User: The target is a DUF1579 domain-containing protein from a Deltaproteobacteria bacterium: MLVKNDAKGMTMRKLHPADEKPEGVEIPEAYCGAQPLDVPSDVKAFFGKTGRWWGTWKSPQVGGKYDAVLAVREIYQRDGCWEAKIIYASAPYPKWYVEGGNWERVGSFIRKPSGKMLLSVRHPTVGVMEFWFDKNRLHGKLSMRFMLLRISLRPVP

The starting design is an 88-residue minibinder: MREEILEALRDVFEKEFERKLERGGDEEEVERDRERARRLFDKAEELPDEELEEVAALIIIKAFSFPIDKDNYEALLRLLEFLLEENN

Backbone model:
């Protein structure tokens, strides 16, 4: 039975409980991943409890924010390096002309000289996203020549 | 900073045109759209710094949000044209 009224966009946007998936974000069911096994703890942290993380991108350049989910499906080694299959999903945000959707990529784990672990995900036309774990959150940034987007992702059930 | 912003704007579109060709897009159609983009970049160069930065940022954010498996440059061209008309 489909939702029978137009209240979904108005009511649901105002009610974002911390434990619920953001409204308007679609993640394919195939991205309900299993807990990774035999993975170092600092890499495993990027999966968290369910592999799914929710947050809101912010930009100082255009003064807005939009909701997104990062789903970490699978963590594995290739050529001596750890990698993850991820899906990124965003909600519509008309103020920024964002229509929403999702996309899949393989991200690479990179250990910084400081010992910190990054998950690096390359977008084909825009730039590179970097994520890092701290205090039960994933933090992320998208850096380009003149602009920076930042996100703080919390676990999603 | 104007030059860096303009280069970023052009680079996003060029990468989208290259993706279209890699996916089997029509070369004549892409070339016409490159010419259309060049005319729009010429108009963007006439904007004041603050407006240019905002326009470029919105284009890049839209490009970032698109599904990677789709051809998106026509939507980016339409948005750029719309934003430039809003500022003329």

How does it sit?

Model: Binder helix 3 lies across a largely hydrophobic surface, with Leu58, Ile60 and Ile61 against target loops and Phe64 among strand residues including Trp57, Tyr66 and Tyr88. Helix 1 runs past target Thr125, Arg145 and Phe146, while helix 4 meets target Tyr97. All structures and binding effects here come from computation, not experiment. Each mutant is compared with the baseline, the best design so far.

User: What does Ala57Ile/Phe64Trp do?

Model: Predicted affinity is about the same, so neither replacement is kept. In helix 3, Ile57 trades target Met147 for Gln61, Val62 and Leu148. Trp64 gains target Trp103 but leaves Trp57, Tyr66 and Tyr88. The larger side chains seem to exchange partners without a net benefit.

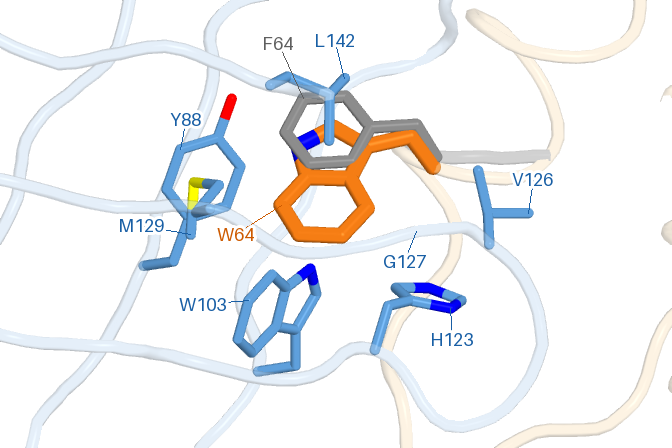
Phe64Trp, with the old side chain gray, the new one orange and target residues, including Tyr88, Trp103 and His123, blue. Only one of the repeated predictions is pictured each time, with dashes for its possible hydrogen bonds; the text counts only contacts that most of the models share.

User: And Arg2Lys/Arg78Asp/Glu86Lys?

Model: This mutant is a better predicted binder and becomes the baseline. Lys86 in helix 4 hydrogen-bonds to target Tyr97, where glutamate had no stable contact, and binder Asp11 gains a salt bridge to target Arg145. Positions 2 and 78 remain off the interface. The lysine's long reach may help, but its share cannot be separated from the others'.

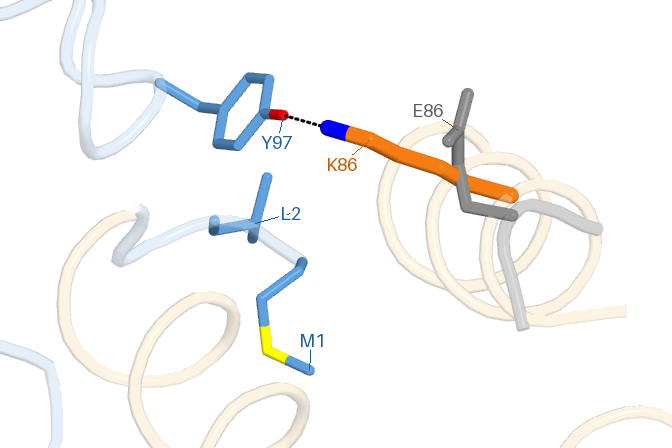
Glu86Lys with target Met1, Leu2 and Tyr97.

User: What about Glu27Pro?

Model: Predicted affinity is essentially unchanged, and Glu27 stays. Neither side chain at this helix 2 position engages the target. Binder Asp11 loses its salt bridge, which suggests that bridge matters little.

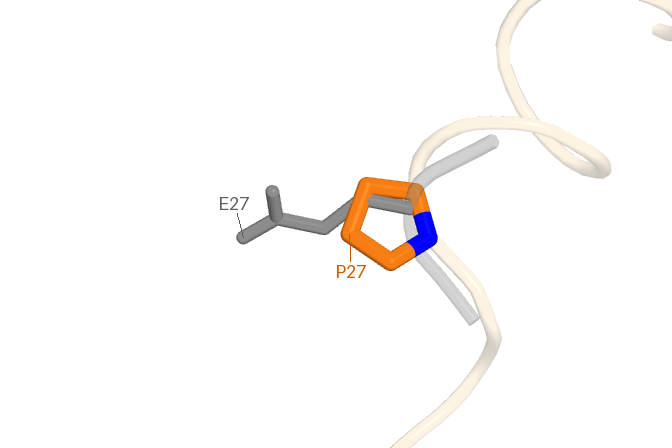
Glu27Pro, with no target residue near enough to draw.

User: How does Leu79Trp fare?

Model: It is expected to reduce affinity, so Leu79 stays. Tryptophan touches target Tyr97 as leucine did, but its helix 4 neighbor Phe82 loses that ring, and binder Ile61 loses target Leu149. The bulky indole may disturb the surrounding fit.

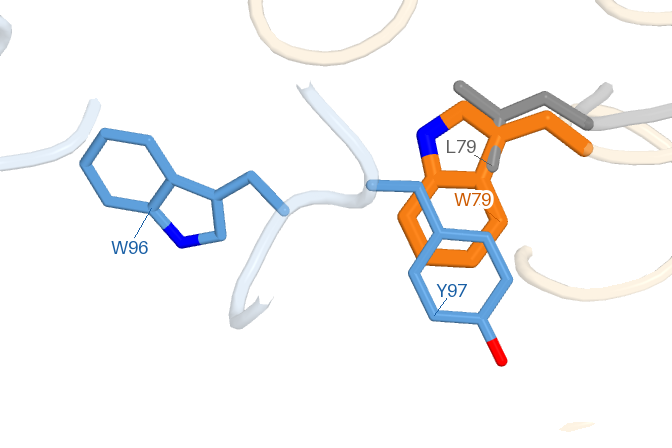
Leu79Trp beside target Trp96 and Tyr97.

User: What happens with Ile5Trp/Phe82His?

Model: The mutant is a comparable predicted binder and is not adopted. In helix 1, Trp5 keeps target Phe146 and adds Gln61 and Leu148, but binder Glu53 and Ala56 lose Phe146. The more polar His82 only grazes target Tyr97, which phenylalanine rested against. Gains and losses may cancel.

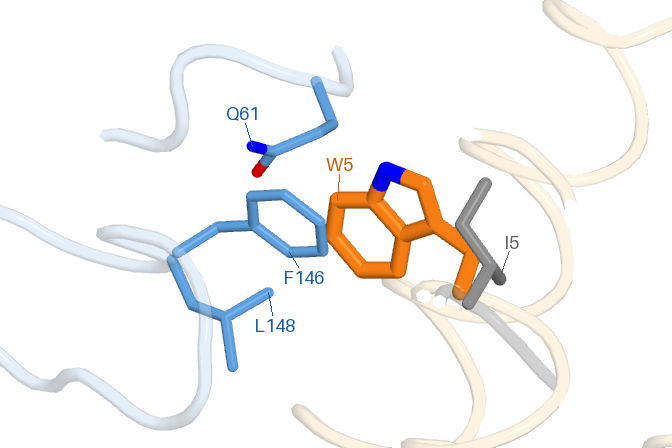
Ile5Trp with target Gln61, Phe146 and Leu148.

User: And Glu4Asp/Glu53Asp/Pro67Tyr?

Model: Predicted affinity is far lower, and the baseline stands. The mutant cannot be placed reliably on the target, so its contacts are unknown. Previously, Glu4 touched target Arg145, Glu53 met target Gln61 and Phe146, and Pro67, in the loop after helix 3, skimmed target Asn102 and Trp103. Shorter acids or a looser loop could be responsible.

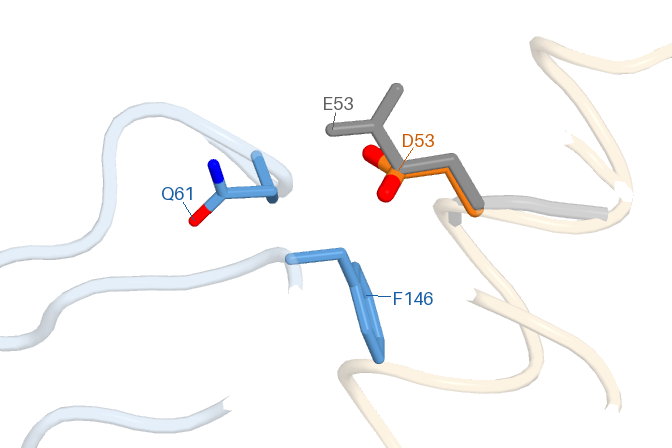
Glu53Asp, laid onto the earlier design's pose, near target Gln61 and Phe146.

User: What does Glu16Arg/Ala57Asn/Leu58Ile do?

Model: It makes a much poorer predicted binder and is dropped. Arg16 still touches target Thr125 but lacks glutamate's hydrogen bond. Asn57 keeps target Met147 and loses Gln61. Leu58 spanned target Val62, Trp96 and Tyr97, whereas isoleucine, branching closer to the backbone, reaches only Trp96. Any of these losses could contribute.

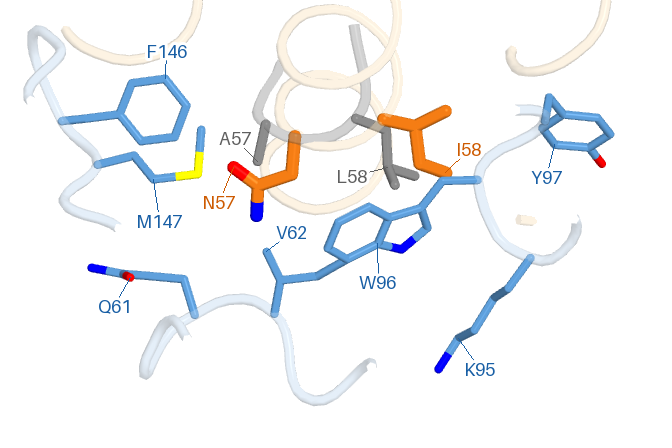
Ala57Asn/Leu58Ile with target residues including Val62, Trp96, Tyr97 and Met147.

User: How about Lys20Ala/Phe66Gln?

Model: This pair is expected to enhance affinity, and both replacements join the baseline. The contacts do not explain it: position 20 in helix 1 stays clear of the target, and loop residue Gln66 brushes target Trp103 as lightly as phenylalanine did. Alanine's preference for helices or the removal of a poorly buried ring might help the binder itself.

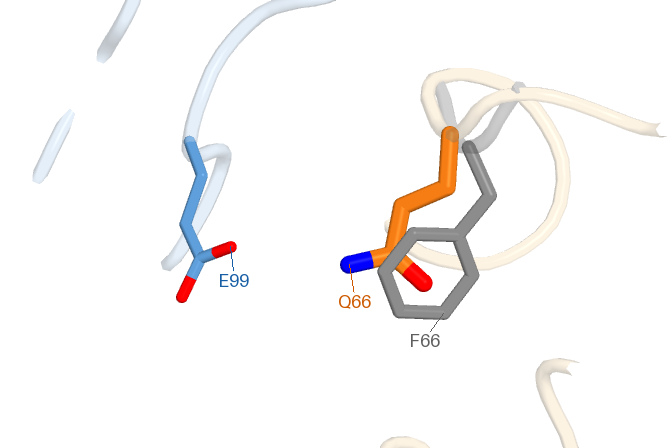
Phe66Gln near target Glu99.

User: And Arg19Phe?

Model: Predicted affinity is higher, so Phe19 is carried forward. Both residues reach from helix 1 to target Pro124 and Thr125, but an uncharged ring plausibly suits the proline's nonpolar face better. Elsewhere, the Ser65 backbone gains a hydrogen bond to target Ser90 and Pro67 settles against target Gly101, although binder contacts with target His123 and Val126 are lost.

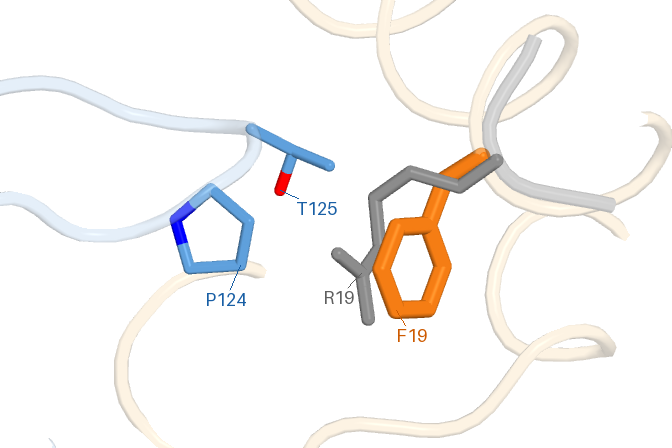
Arg19Phe beside target Pro124 and Thr125.

User: What comes of Glu4Asp/Lys15Arg?

Model: Predicted affinity hardly moves, and the baseline holds. In helix 1, Arg15 meets target Thr125 just as lysine did, while the shorter Asp4 has only a glancing contact with target Arg145 and Phe146. Its tolerance here suggests that the earlier mutant containing Asp4 suffered more from Glu53Asp, Pro67Tyr or both.

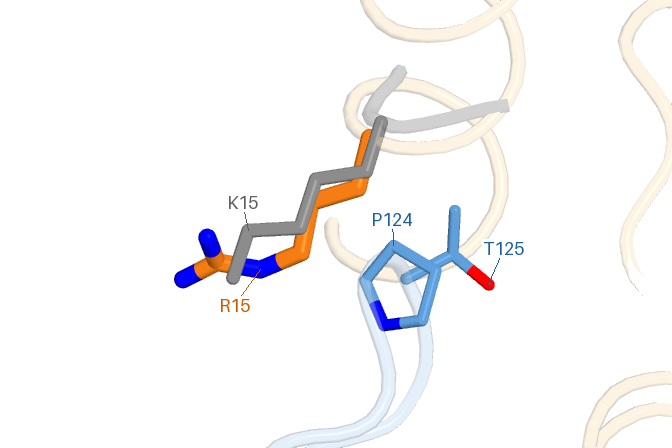
Lys15Arg near target Pro124 and Thr125.

User: What about Leu79Phe?

Model: It is neither a better nor a poorer predicted binder, and leucine stays. Phe79 keeps target Tyr97. Binder Ile68 gains target His123, while Ile61 loses target Leu149 and Lys62 loses its hydrogen bond to the Tyr97 backbone. Unlike tryptophan, phenylalanine leaves binder Phe82 against Tyr97, so there may be room for the smaller ring only.

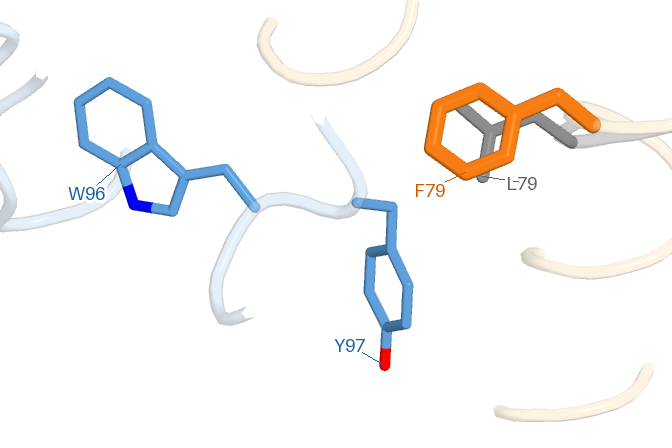
Leu79Phe beside target Trp96 and Tyr97.

User: And Ala56Ile/Ile60Leu?

Model: These replacements are expected to reduce affinity sharply and are discarded. Ala56 lay against target Phe146, and Ile60 against Met144, Phe146 and Met147. Now the binder shifts, Ile56 has no lasting contact, and Leu60 merely skims target Gln61. This face of helix 3 seems to need a particular shape as well as hydrophobicity, though either replacement could be responsible.

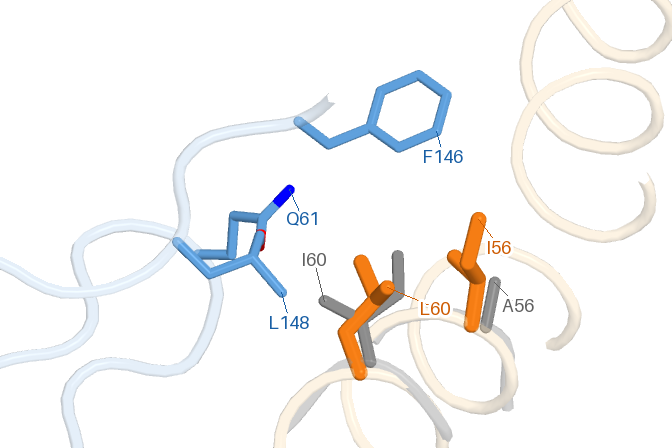
Ala56Ile/Ile60Leu, with the old binder laid onto the new pose, near target Gln61, Phe146 and Leu148.

User: How does Pro67Leu do?

Model: The mutant is a poorer predicted binder, so proline remains. Leucine gives up target Gly101 for a faint contact with Asn102. Binder Ala56 and Ile60 also lose target Phe146, despite new backbone hydrogen bonds to target His123. Proline's rigidity may hold the loop in a shape that seats helix 3.

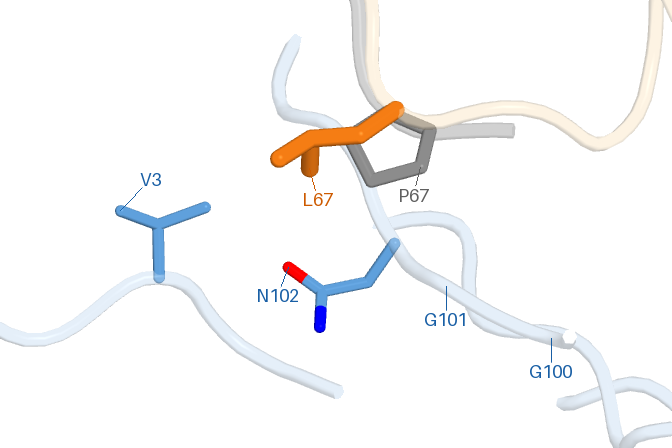
Pro67Leu near target Gly100, Gly101 and Asn102.

User: What does Ser65Phe do?

Model: Predicted affinity is lower, and Ser65 is retained. Serine, at the end of helix 3, hydrogen-bonds to target Tyr66 and, through its backbone, to Ser90. Phenylalanine loses those bonds while spreading across target Trp57, Tyr66, Tyr88, Val98 and Leu149. It probably crowds binder Phe64, which loses target Tyr88 and its backbone hydrogen bond to Trp103.

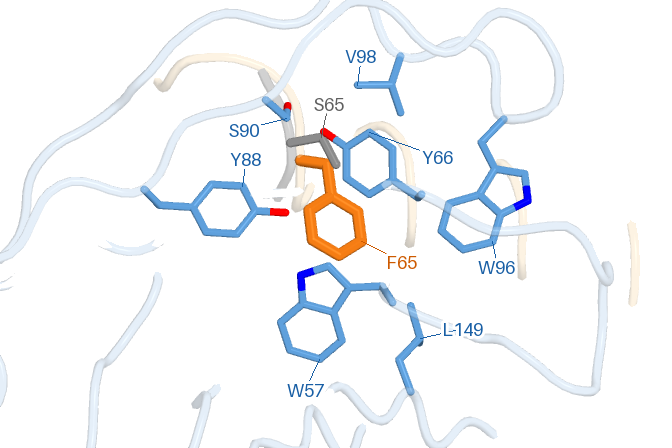
Ser65Phe among target residues including Trp57, Tyr66, Tyr88 and Ser90.

User: And Leu58Phe/Ser65Ile?

Model: This is a far poorer predicted binder, and neither replacement is kept. Phe58 retains target Val62 and Trp96 but loses Tyr97. Ile65 keeps the backbone bond to target Ser90 and adds Tyr93, yet has no hydroxyl to bond with Tyr66. Binder Phe64 again loses target Tyr88 and its bond to Trp103. That fits a need for a small polar residue at 65, although Phe58 may share the cost.

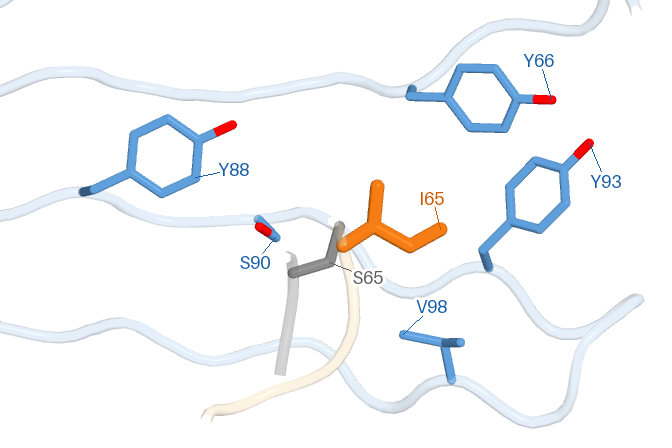
Ser65Ile with target residues including Tyr66, Ser90, Tyr93 and Val98.

User: What about Ala63Ile?

Model: A large drop in affinity is expected, so Ala63 stays. Alanine in helix 3 only just reaches target His123 and Val126. Isoleucine presses against target Thr125 and Val126, while binder Phe19 loses Pro124 and Thr125. The added bulk seems to wedge that target loop away from the ring.

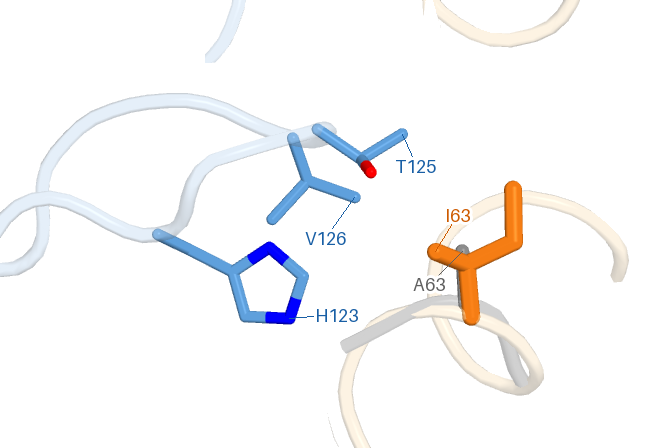
Ala63Ile near target His123, Thr125 and Val126.

User: How does Ala56Gly/Lys62Phe fare?

Model: Predicted affinity is much lower, leaving the baseline in place. No dependable binding arrangement emerges, so any explanation is tentative. Glycine removes the methyl group that met target Phe146 and may weaken helix 3. The Phe62 side chain cannot make lysine's hydrogen bond to the target Tyr97 backbone, though Leu79Phe lost that bond without a clear cost.

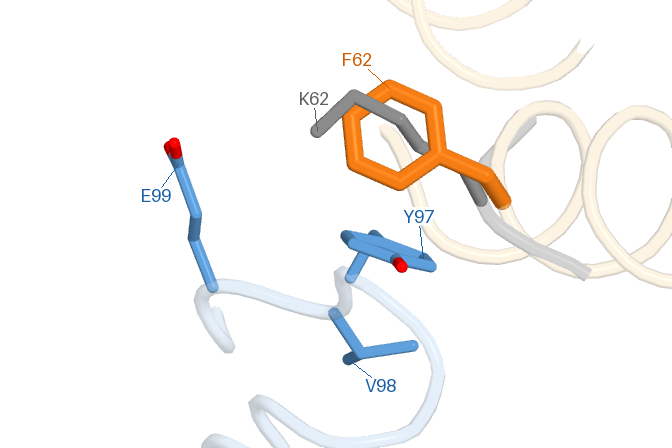
Lys62Phe, laid onto the earlier design's pose, near target Tyr97, Val98 and Glu99.

User: And Phe19Arg/Asp78Arg?

Model: Restoring both arginines is expected to reduce affinity, so the baseline is unchanged. Arg19 still touches target Pro124 and Thr125, and position 78 stays off the interface. Binder Ser65 loses its hydrogen bonds to target Tyr66 and Ser90, and Pro67 leaves target Gly101. This agrees with the earlier gain from Phe19 alone, but leaves Asp78's role unresolved.

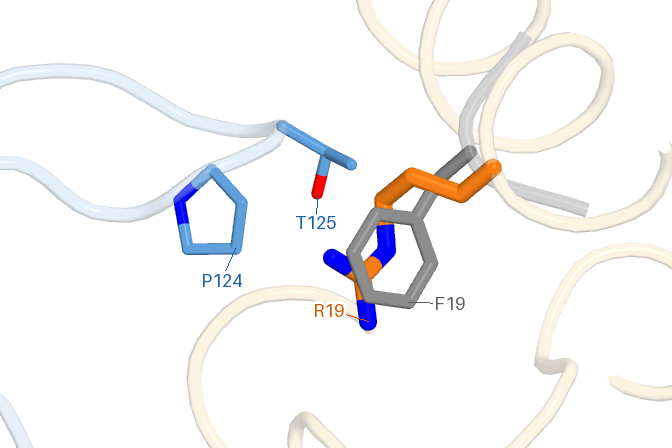
Phe19Arg beside target Pro124 and Thr125.

User: Which design is best overall?

Model: The one carrying Arg2Lys/Arg19Phe/Lys20Ala/Phe66Gln/Arg78Asp/Glu86Lys, a far better predicted binder than the start, with a confidently modelled interface: MKEEILEALRDVFEKEFEFALERGGDEEEVERDRERARRLFDKAEELPDEELEEVAALIIIKAFSQPIDKDNYEALLDLLEFLLEKNN

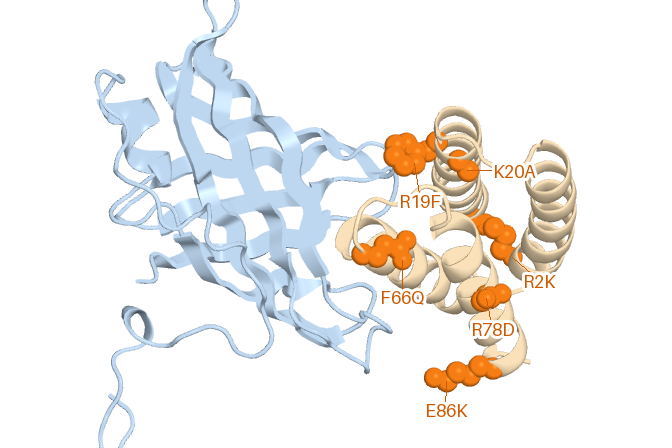
The final complex, with the target pale blue, the binder pale orange and side chains that differ from the start as orange spheres.

User: What does this target want from a binder?

Model: The predictions favor a closely fitted hydrophobic face on binder helix 3. Ala56, Ala57 and Ile60 meet the target loop around Phe146 and Met147, Leu58 and Ile61 meet target Trp96, and an aromatic residue at 64 sits among the target's strands. Nearby, they favor a small alanine at 63, a serine at 65 to hydrogen-bond with target Tyr66, and a rigid proline at 67.

On the flanks, they favor phenylalanine at 19 against target Pro124 and Thr125, and leucine or phenylalanine at 79 against target Tyr97. Lys86 also bonds to that tyrosine, though its benefit, like that of Ala20 and Gln66, appears only in combination.

They argue against bulky residues at 63 and 65, leucine at 67 and tryptophan at 79. Replacements at 56, 58 and 60 also call for caution, although each comes only with other changes. A larger side chain that touches more of this target often does so at the expense of its neighbors' contacts.